# Successive Swaps in a Nanobody Against Coenzyme PQQ Synthesis D

The target was coenzyme PQQ synthesis D from Eubacteriales. Every structure and every binding outcome described here was computed by a model; none was measured at the bench.

Target sequence: MKSVPTKNRDIIWQFLKGEAVLLNPIDGSYFGLNSVGSSFWEKVDGKKTIEEILDLLLQEYMVERDVLVRDIEEFVHSMEDKGLISLK

Starting nanobody, numbered sequentially along the chain: QVQLVESGGGLVQAGGSLRLSCAASGFTSSRLDFHWYRQAPGKEREWVAAIESDNGETHYADSVKGRFTISRDNAKNTVYLQMNSLKPEDTAVYYCNVEEKLSRGMSGMYWGQGTQVTVSS

Predicted complex (target, then binder):
Amino acid sequence: MKSVPTKNRDIIWQFLKGEAVLLNPIDGSYFGLNSVGSSFWEKVDGKKTIEEILDLLLQEYMVERDVLVRDIEEFVHSMEDKGLISLK
Amino acid sequence: QVQLVESGGGLVQAGGSLRLSCAASGFTSSRLDFHWYRQAPGKEREWVAAIESDNGETHYADSVKGRFTISRDNAKNTVYLQMNSLKPEDTAVYYCNVEEKLSRGMSGMYWGQGTQVTVSS
Repeated sequence: MKSVPTKNRDIIWQFLKGEAVLLNPIDGSYFGLNSVGSSFWEKVDGKKTIEEILDLLLQEYMVERDVLVRDIEEFVHSMEDKGLISLK
Repeated sequence: QVQLVESGGGLVQAGGSLRLSCAASGFTSSRLDFHWYRQAPGKEREWVAAIESDNGETHYADSVKGRFTISRDNAKNTVYLQMNSLKPEDTAVYYCNVEEKLSRGMSGMYWGQGTQVTVSS
């Protein structure tokens, strides 16, 4: 939660119908994000901590904090594992 | 490394049968939804069939219902498309597509290179 995510500069992305699609051009993989995941992706700037991003999402979505924390932890882990972000 | 390898395409007479295979490897999740798509020359890519990872439910485009059957061998992580009563309009490159369900809110999407099916009259 205190880590600062940074988008991998090699990742290409765009929005389709308000949801992000991410492409890794090195291996050609594609990733689709839902509404909450897309909003998270938009907030990744290399400056905000995961906790700060979570606090912004809680203002934007009607969801319990403990549910969002669990979902975001899984989401961040998957994104790091797939090389979409790095954590510092 | 993720790989999808289609095989089983070829030339067949109308009324004949072919069985396509899609072998999947290198995925980090076991929750894989498989789809077959096809693309005829000069046409848009068309969805053909799907098999869901969670419940094994199958779905078909109206144009192939009753003629095509999608199935899965979980031990081999391989999906099949049995194509019967083939028609010249089934001529296309057939693509395997996988949706890898990674987390709540994120999925990976992967395509194979395609296998040519040609149905002669």

## Thr28 to proline with Arg104 to histidine

The first candidate put proline in place of Thr28, in CDR1, and histidine in place of Arg104, in CDR3. Together these swaps were predicted to weaken binding to the target, so the starting design remained the incumbent. Neither the old nor the new side chains could be placed reliably against the target, so the contacts offer no explanation.

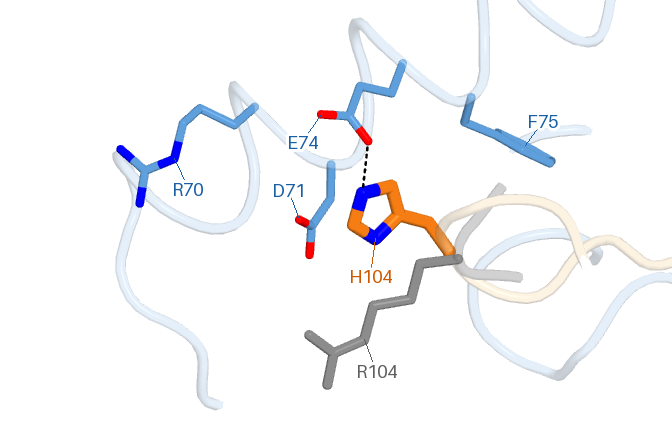
Close-up of histidine in place of Arg104 (old side chain gray, new one orange, target blue), with the target's Arg70, Asp71, Glu74 and Phe75. The close-ups each come from a single predicted structure, whose polar contacts are dashed; the text follows the consensus of the predictions, so the two can differ.

## Gly108 to proline

When proline in place of Gly108, in CDR3, was introduced into the incumbent, predicted binding to the target weakened, and the swap was dropped. Proline is bulkier than glycine and restricts the backbone, but the model placed neither residue dependably, so the cause stayed open.

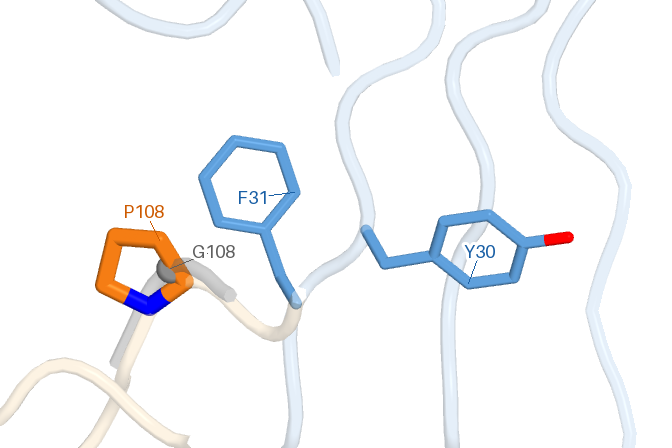
Close-up of proline in place of Gly108, with the target's Tyr30 and Phe31.

## Thr28 to lysine with Tyr110 to tryptophan

This candidate carried lysine in place of Thr28 and tryptophan in place of Tyr110, near the end of CDR3. Its modelled grip on the target was looser than before, and the incumbent stood. One swap added a positive charge and the other a larger aromatic ring; without a trustworthy pose, the loss could not be assigned to either.

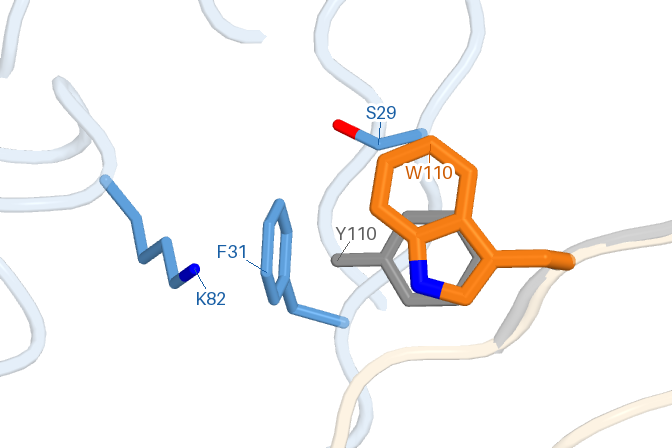
Close-up of tryptophan in place of Tyr110, with the target's Ser29, Phe31 and Lys82.

## Glu100 to tyrosine with Arg104 to histidine

Tyrosine in place of Glu100, in CDR3, combined with histidine in place of Arg104, was predicted to be a loss for binding, and neither swap was kept. The pair removed a negative charge and altered a positive one, but no settled contacts showed which change mattered.

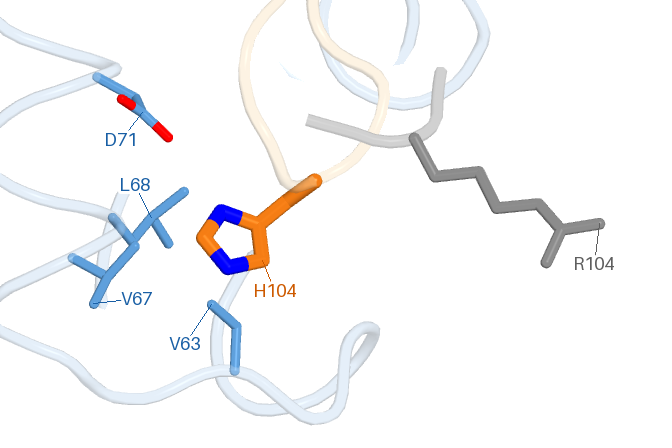
Close-up of histidine in place of Arg104, the old binder laid onto the new pose, with the target's Val63, Val67, Leu68 and Asp71.

## Arg104 to leucine with Met109 to isoleucine

Were the binder to take on leucine in place of Arg104 and isoleucine in place of Met109, both in CDR3, the expected result would be an improvement in binding. This candidate became the incumbent. The contacts of the old residues were unresolved. In the new model, Leu104 made a backbone hydrogen bond to the target's Asn34 and lay against its Val36, Asp71 and Phe75, while Ile109 paired backbone to backbone with the target's Tyr30 and also touched it. Nonpolar side chains probably suited this largely nonpolar surface, though the two swaps were not separated.

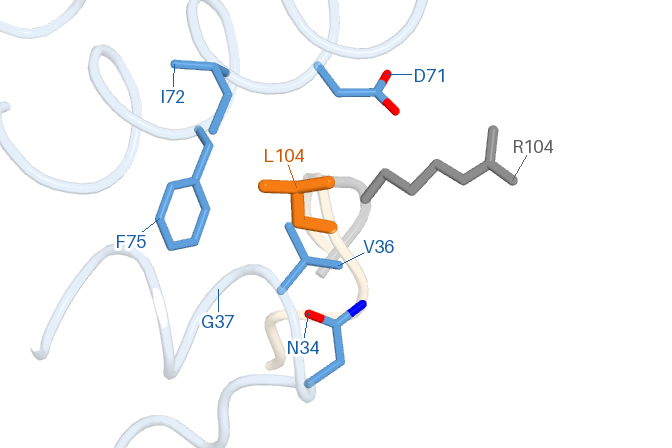
Close-up of leucine in place of Arg104, with the target's Asn34, Val36, Gly37, Asp71, Ile72 and Phe75.

## Met106 to isoleucine with Ser107 to tyrosine

The variant with isoleucine in place of Met106 and tyrosine in place of Ser107, scored against the target, showed a predicted loss in affinity, so the incumbent was retained. Met106 had sat against the target's Leu33, Phe75 and Met79, and Ser107 had shared a backbone-to-backbone hydrogen bond with its Gly32. The new residues had no reliable placement. Isoleucine's shorter reach may have cost nonpolar contact, but the pair left this unproven.

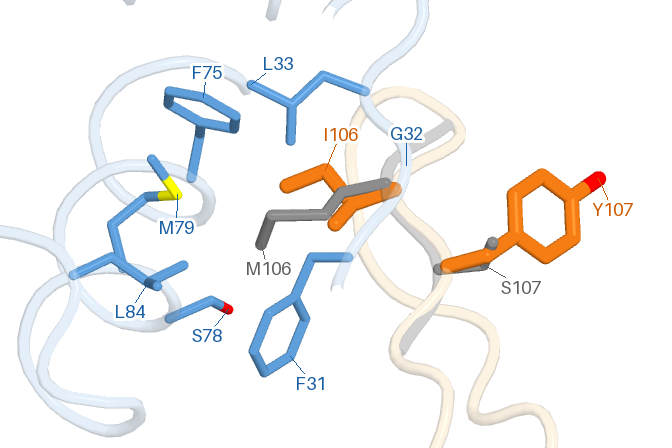
Close-up of isoleucine in place of Met106 and tyrosine in place of Ser107, with the target's Phe31, Gly32, Leu33, Phe75, Ser78, Met79 and Leu84.

## Thr28 to glutamate with Ser103 to methionine

Glutamate in place of Thr28 and methionine in place of Ser103, in CDR3, were together predicted to weaken binding to the target, and were set aside. Thr28 had rested against the target's Asp81. Ser103 had used its side chain to hydrogen-bond the backbone of the target's Asp71, while touching Glu74 and Phe75. Methionine cannot replace that hydroxyl, and glutamate would bring negative charge towards Asp81; either could have contributed.

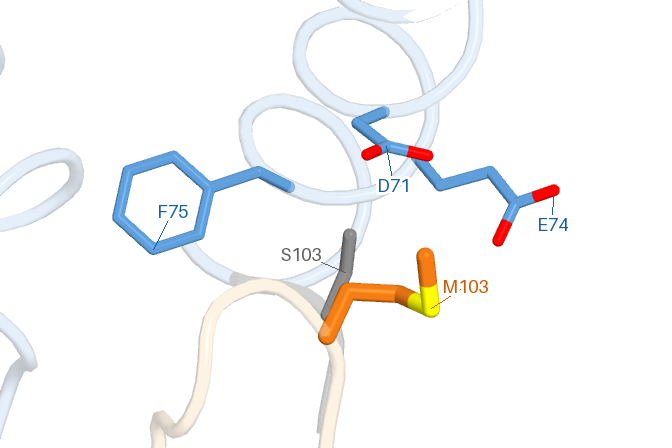
Close-up of methionine in place of Ser103, with the target's Asp71, Glu74 and Phe75.

## Gly108 to isoleucine

When isoleucine in place of Gly108 was introduced into the incumbent, modelled binding to the target weakened, and glycine was kept. Gly108 had only grazed the target's Tyr30 and Phe31. The added bulk may have fitted poorly in this pose, but such slight contacts do not settle the matter.

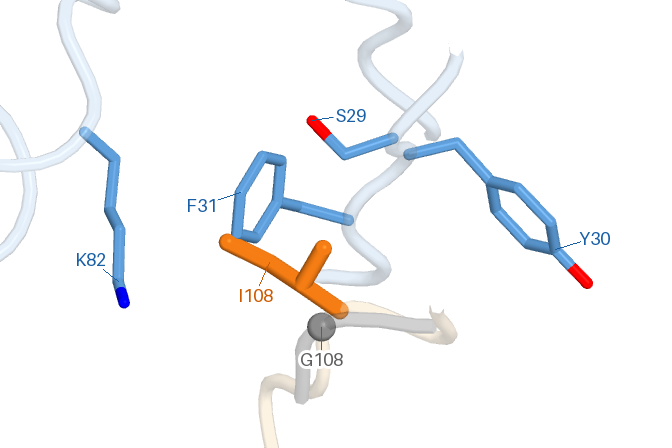
Close-up of isoleucine in place of Gly108, the variant laid onto the earlier design's pose, with the target's Ser29, Tyr30, Phe31 and Lys82.

## Gly26 to tyrosine

With tyrosine in place of Gly26, in CDR1, the candidate's predicted grip on the target was no tighter or looser than before, and the swap was not carried forward. Gly26 had made only a glancing contact with the target's Lys82. Tyrosine found no lasting partner, and the contact between the binder's Thr28 and the target's Asp81 disappeared. This position probably lay at the margin of the interface.

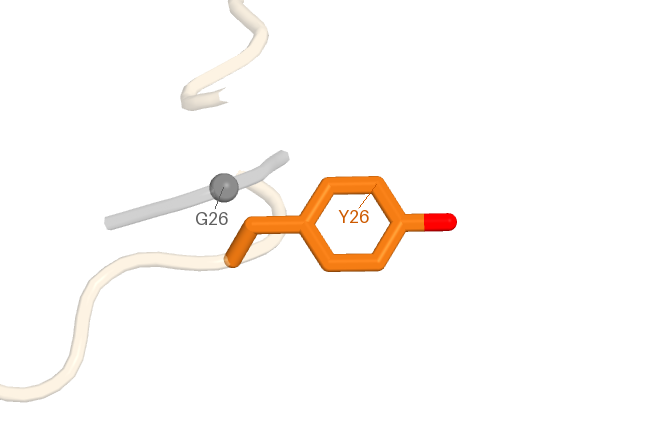
Close-up of tyrosine in place of Gly26, where no target residue is close enough to be drawn.

## Ser103 to lysine with Gly105 to serine

Lysine in place of Ser103 and serine in place of Gly105, also in CDR3, were together computed to be a large loss for binding, and the incumbent was unchanged. Ser103 had supplied its side-chain hydrogen bond to the backbone of Asp71 and contacts with Glu74 and Phe75; Gly105 had lightly met the target's Gly32 and Asn34. Lysine's charge might have been expected to favor the acidic residues, but any such attraction evidently did not rescue the pair.

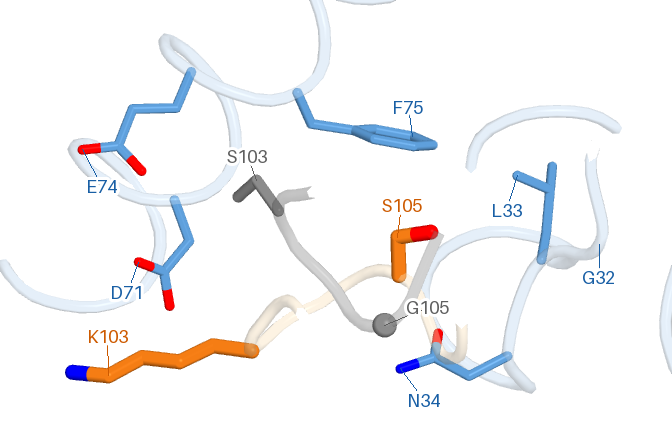
Close-up of serine in place of Gly105 and lysine in place of Ser103, with the target's Gly32, Leu33, Asn34, Asp71, Glu74 and Phe75.

## Leu102 to valine

Were the binder to take on valine in place of Leu102, in CDR3, the expected result would be a loss of binding, so leucine stayed. Leu102 had made slight contact with the target's Ser78 and Lys82. Valine is smaller and may have reached them less well, although contacts this light explain the loss only in part.

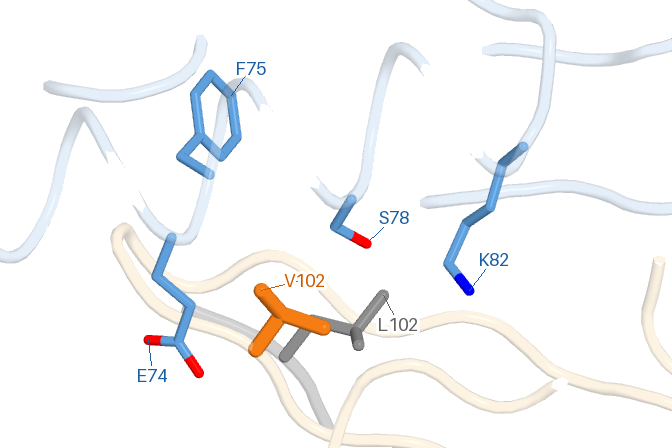
Close-up of valine in place of Leu102, with the target's Glu74, Phe75, Ser78 and Lys82.

## Thr28 to tryptophan with Leu104 to lysine

The variant with tryptophan in place of Thr28 and lysine in place of Leu104, scored against the target, showed a predicted loss in affinity and was discarded. Thr28 had touched Asp81, and Leu104 had combined its backbone hydrogen bond to Asn34 with contacts to Val36, Asp71 and Phe75. A charged lysine could have approached Asp71 favorably, but it was probably a poor partner for Val36 and Phe75.

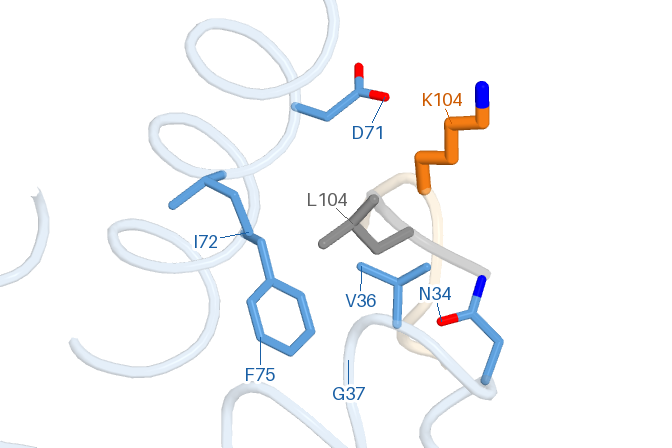
Close-up of lysine in place of Leu104, with the target's Asn34, Val36, Gly37, Asp71, Ile72 and Phe75.

## Glu100 to methionine with Ser107 to histidine

Methionine in place of Glu100 and histidine in place of Ser107 were together predicted to weaken binding to the target by a large margin, and both were rejected. Glu100 had formed a salt bridge with the target's Lys82, which uncharged methionine cannot make. That loss was a likely contributor, but Ser107, backbone-paired with Gly32, had changed as well.

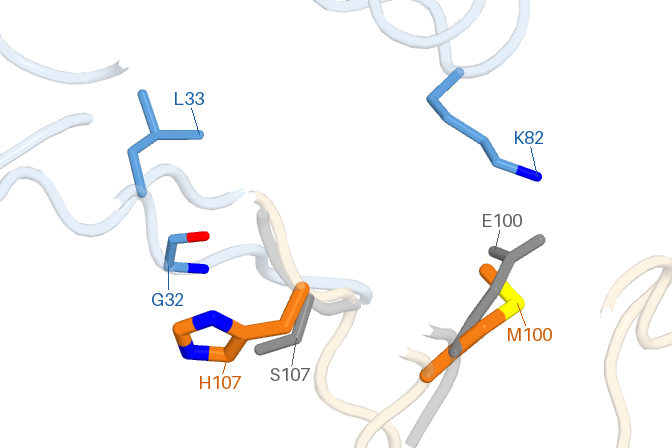
Close-up of histidine in place of Ser107 and methionine in place of Glu100, with the target's Gly32, Leu33 and Lys82.

## Leu102 to isoleucine with Ser107 to glycine

When isoleucine in place of Leu102 and glycine in place of Ser107 were introduced into the incumbent, predicted binding to the target weakened greatly, and the incumbent held. Leu102 had brushed Ser78 and Lys82, while Ser107 had met Gly32 through its backbone, a kind of bond that glycine can also form. The contacts therefore did not account for so large a loss.

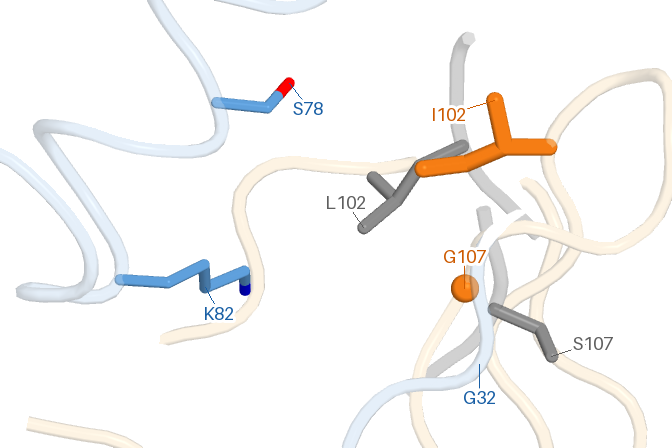
Close-up of glycine in place of Ser107 and isoleucine in place of Leu102, the variant laid onto the earlier design's pose, with the target's Gly32, Ser78 and Lys82.

## Ser103 to arginine with Gly108 to glutamate

With arginine in place of Ser103 and glutamate in place of Gly108, the candidate's modelled grip on the target was looser than before, and neither swap was adopted. Replacing Ser103 removed the small hydroxyl that had bonded to the backbone of Asp71, a plausible cost. Gly108 had barely met Tyr30 and Phe31, and the effect of glutamate there could not be isolated.

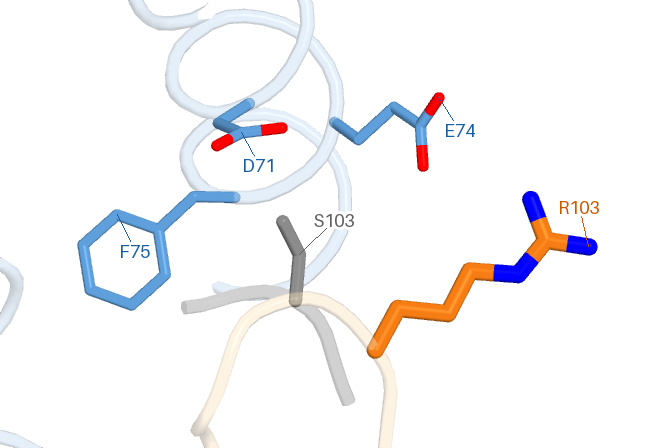
Close-up of arginine in place of Ser103, with the target's Asp71, Glu74 and Phe75.

## Leu102 to methionine with Gly105 to arginine

Methionine in place of Leu102 and arginine in place of Gly105 were together computed to be a loss for binding, leaving the incumbent in place. Both original residues had made only light contacts, Leu102 with Ser78 and Lys82, and Gly105 with Gly32 and Asn34. Arginine's bulk and charge may have been unwelcome beside this surface, but the pair hid the source of the loss.

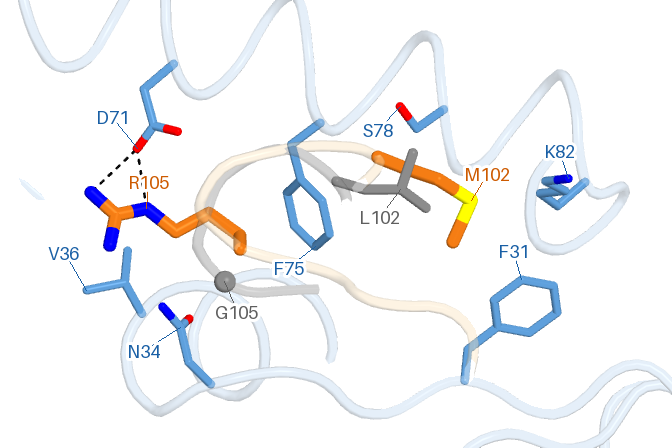
Close-up of arginine in place of Gly105 and methionine in place of Leu102, with the target's Phe31, Asn34, Val36, Asp71, Phe75, Ser78 and Lys82.

## Glu100 to valine

Were the binder to take on valine in place of Glu100, the expected result would be a large loss of binding, so glutamate was kept. This swap stood alone. Valine carries no charge and could not maintain the salt bridge with the target's Lys82, which probably explains much of the damage in this pose.

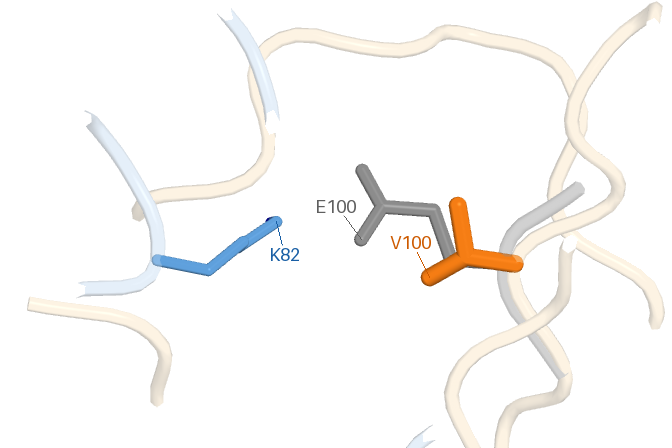
Close-up of valine in place of Glu100, the variant laid onto the earlier design's pose, with the target's Lys82.

## Ser107 to tyrosine

The variant with tyrosine in place of Ser107, scored against the target, showed a predicted gain in affinity and became the new incumbent. Tyr107 preserved the backbone-to-backbone hydrogen bond with Gly32, and its larger side chain also lay against that glycine, a likely source of the gain. Since the same swap had failed alongside isoleucine at 106, the earlier loss probably came from replacing Met106.

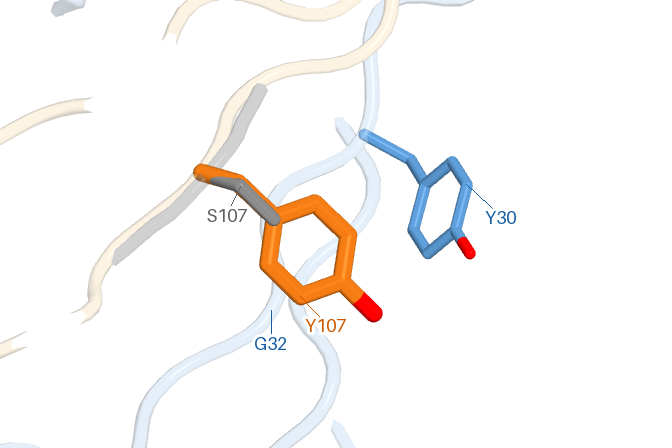
Close-up of tyrosine in place of Ser107, with the target's Tyr30 and Gly32.

## Gly105 to leucine with Gly108 to glutamate

Leucine in place of Gly105 and glutamate in place of Gly108 were together predicted to strengthen binding to the target by a large margin, and both were carried forward. The binder's pose shifted. Leu105 gained a backbone-to-backbone hydrogen bond with Asn34 and contacts with Asn34, Val36, Gly37 and Phe75. Glu108 lay against Phe31 and formed a salt bridge with Lys82, while Glu100 lost its own. Leu102 now touched Phe31 and Lys82, and Met106 gained Phe31; Leu104 gave up Asp71 and Phe75. Added nonpolar contact and a well-placed charge probably both helped, but their shares were not separated.

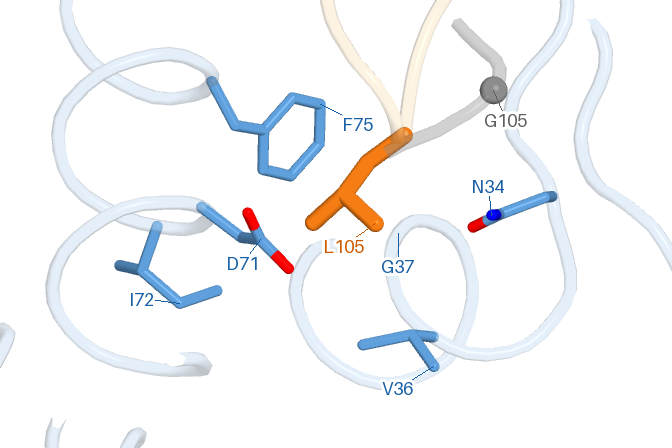
Close-up of leucine in place of Gly105, with the target's Asn34, Val36, Gly37, Asp71, Ile72 and Phe75.

## The final design

The last candidate was the overall best, predicted to bind far better than the starting design, with moderate confidence in its modelled interface. It carried Leu104, Leu105, Tyr107, Glu108 and Ile109.

Final nanobody: QVQLVESGGGLVQAGGSLRLSCAASGFTSSRLDFHWYRQAPGKEREWVAAIESDNGETHYADSVKGRFTISRDNAKNTVYLQMNSLKPEDTAVYYCNVEEKLSLLMYEIYWGQGTQVTVSS

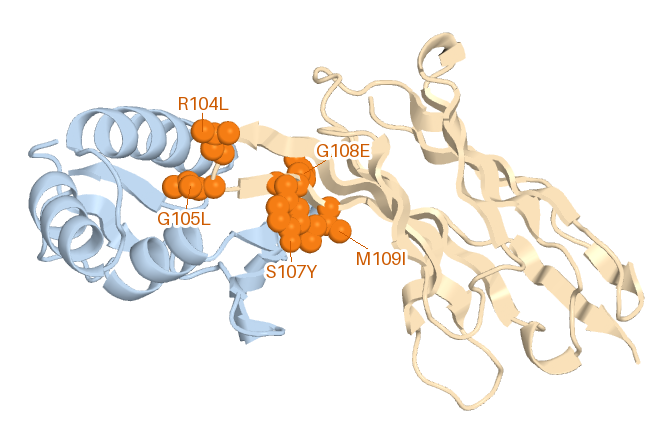
The whole final complex, with the target pale blue, the binder pale orange and the side chains that differ from the start shown as orange spheres.

## What this target wants from a binder

The predictions favored a CDR3 that carried the interface almost alone, from position 102 to 109. Its backbone paired with the target's strand residues Tyr30 and Gly32 and with Asn34 in the adjoining loop, while its side chains covered nonpolar surface.

Positions 102, 105, 106 and 109 favored nonpolar side chains. Leucine at 102 outperformed valine directly, while isoleucine and methionine fell short only in pairs. Leucine at 105 faced Val36 and Phe75; serine and arginine there belonged to losing pairs. Methionine at 106 reached Phe31, Leu33, Phe75 and Met79, and isoleucine was probably a poor substitute. Isoleucine at 109 and leucine at 104 arrived together, so their separate merits are unknown; in the final pose, Leu104 contributed mainly through its backbone.

Position 107 favored tyrosine, the one gain seen in isolation. Serine at 103 is best kept, since methionine, lysine and arginine all appeared in losing pairs.

Lys82 called for a negatively charged partner. Glu100 filled that role at first and Glu108 did so after the pose shifted. Glutamate at 108 had earlier been part of a losing pair, so its value may depend on its neighbors and the pose; proline and isoleucine there each weakened predicted binding. Whether Glu100 still matters in the final pose was not tested.

The predictions advise against uncharged replacements at 100 while it holds Lys82, and against charge at 104, where lysine featured in a losing pair. CDR1 offered little: tyrosine at 26 changed nothing appreciable, and every swap at 28 came within a losing pair.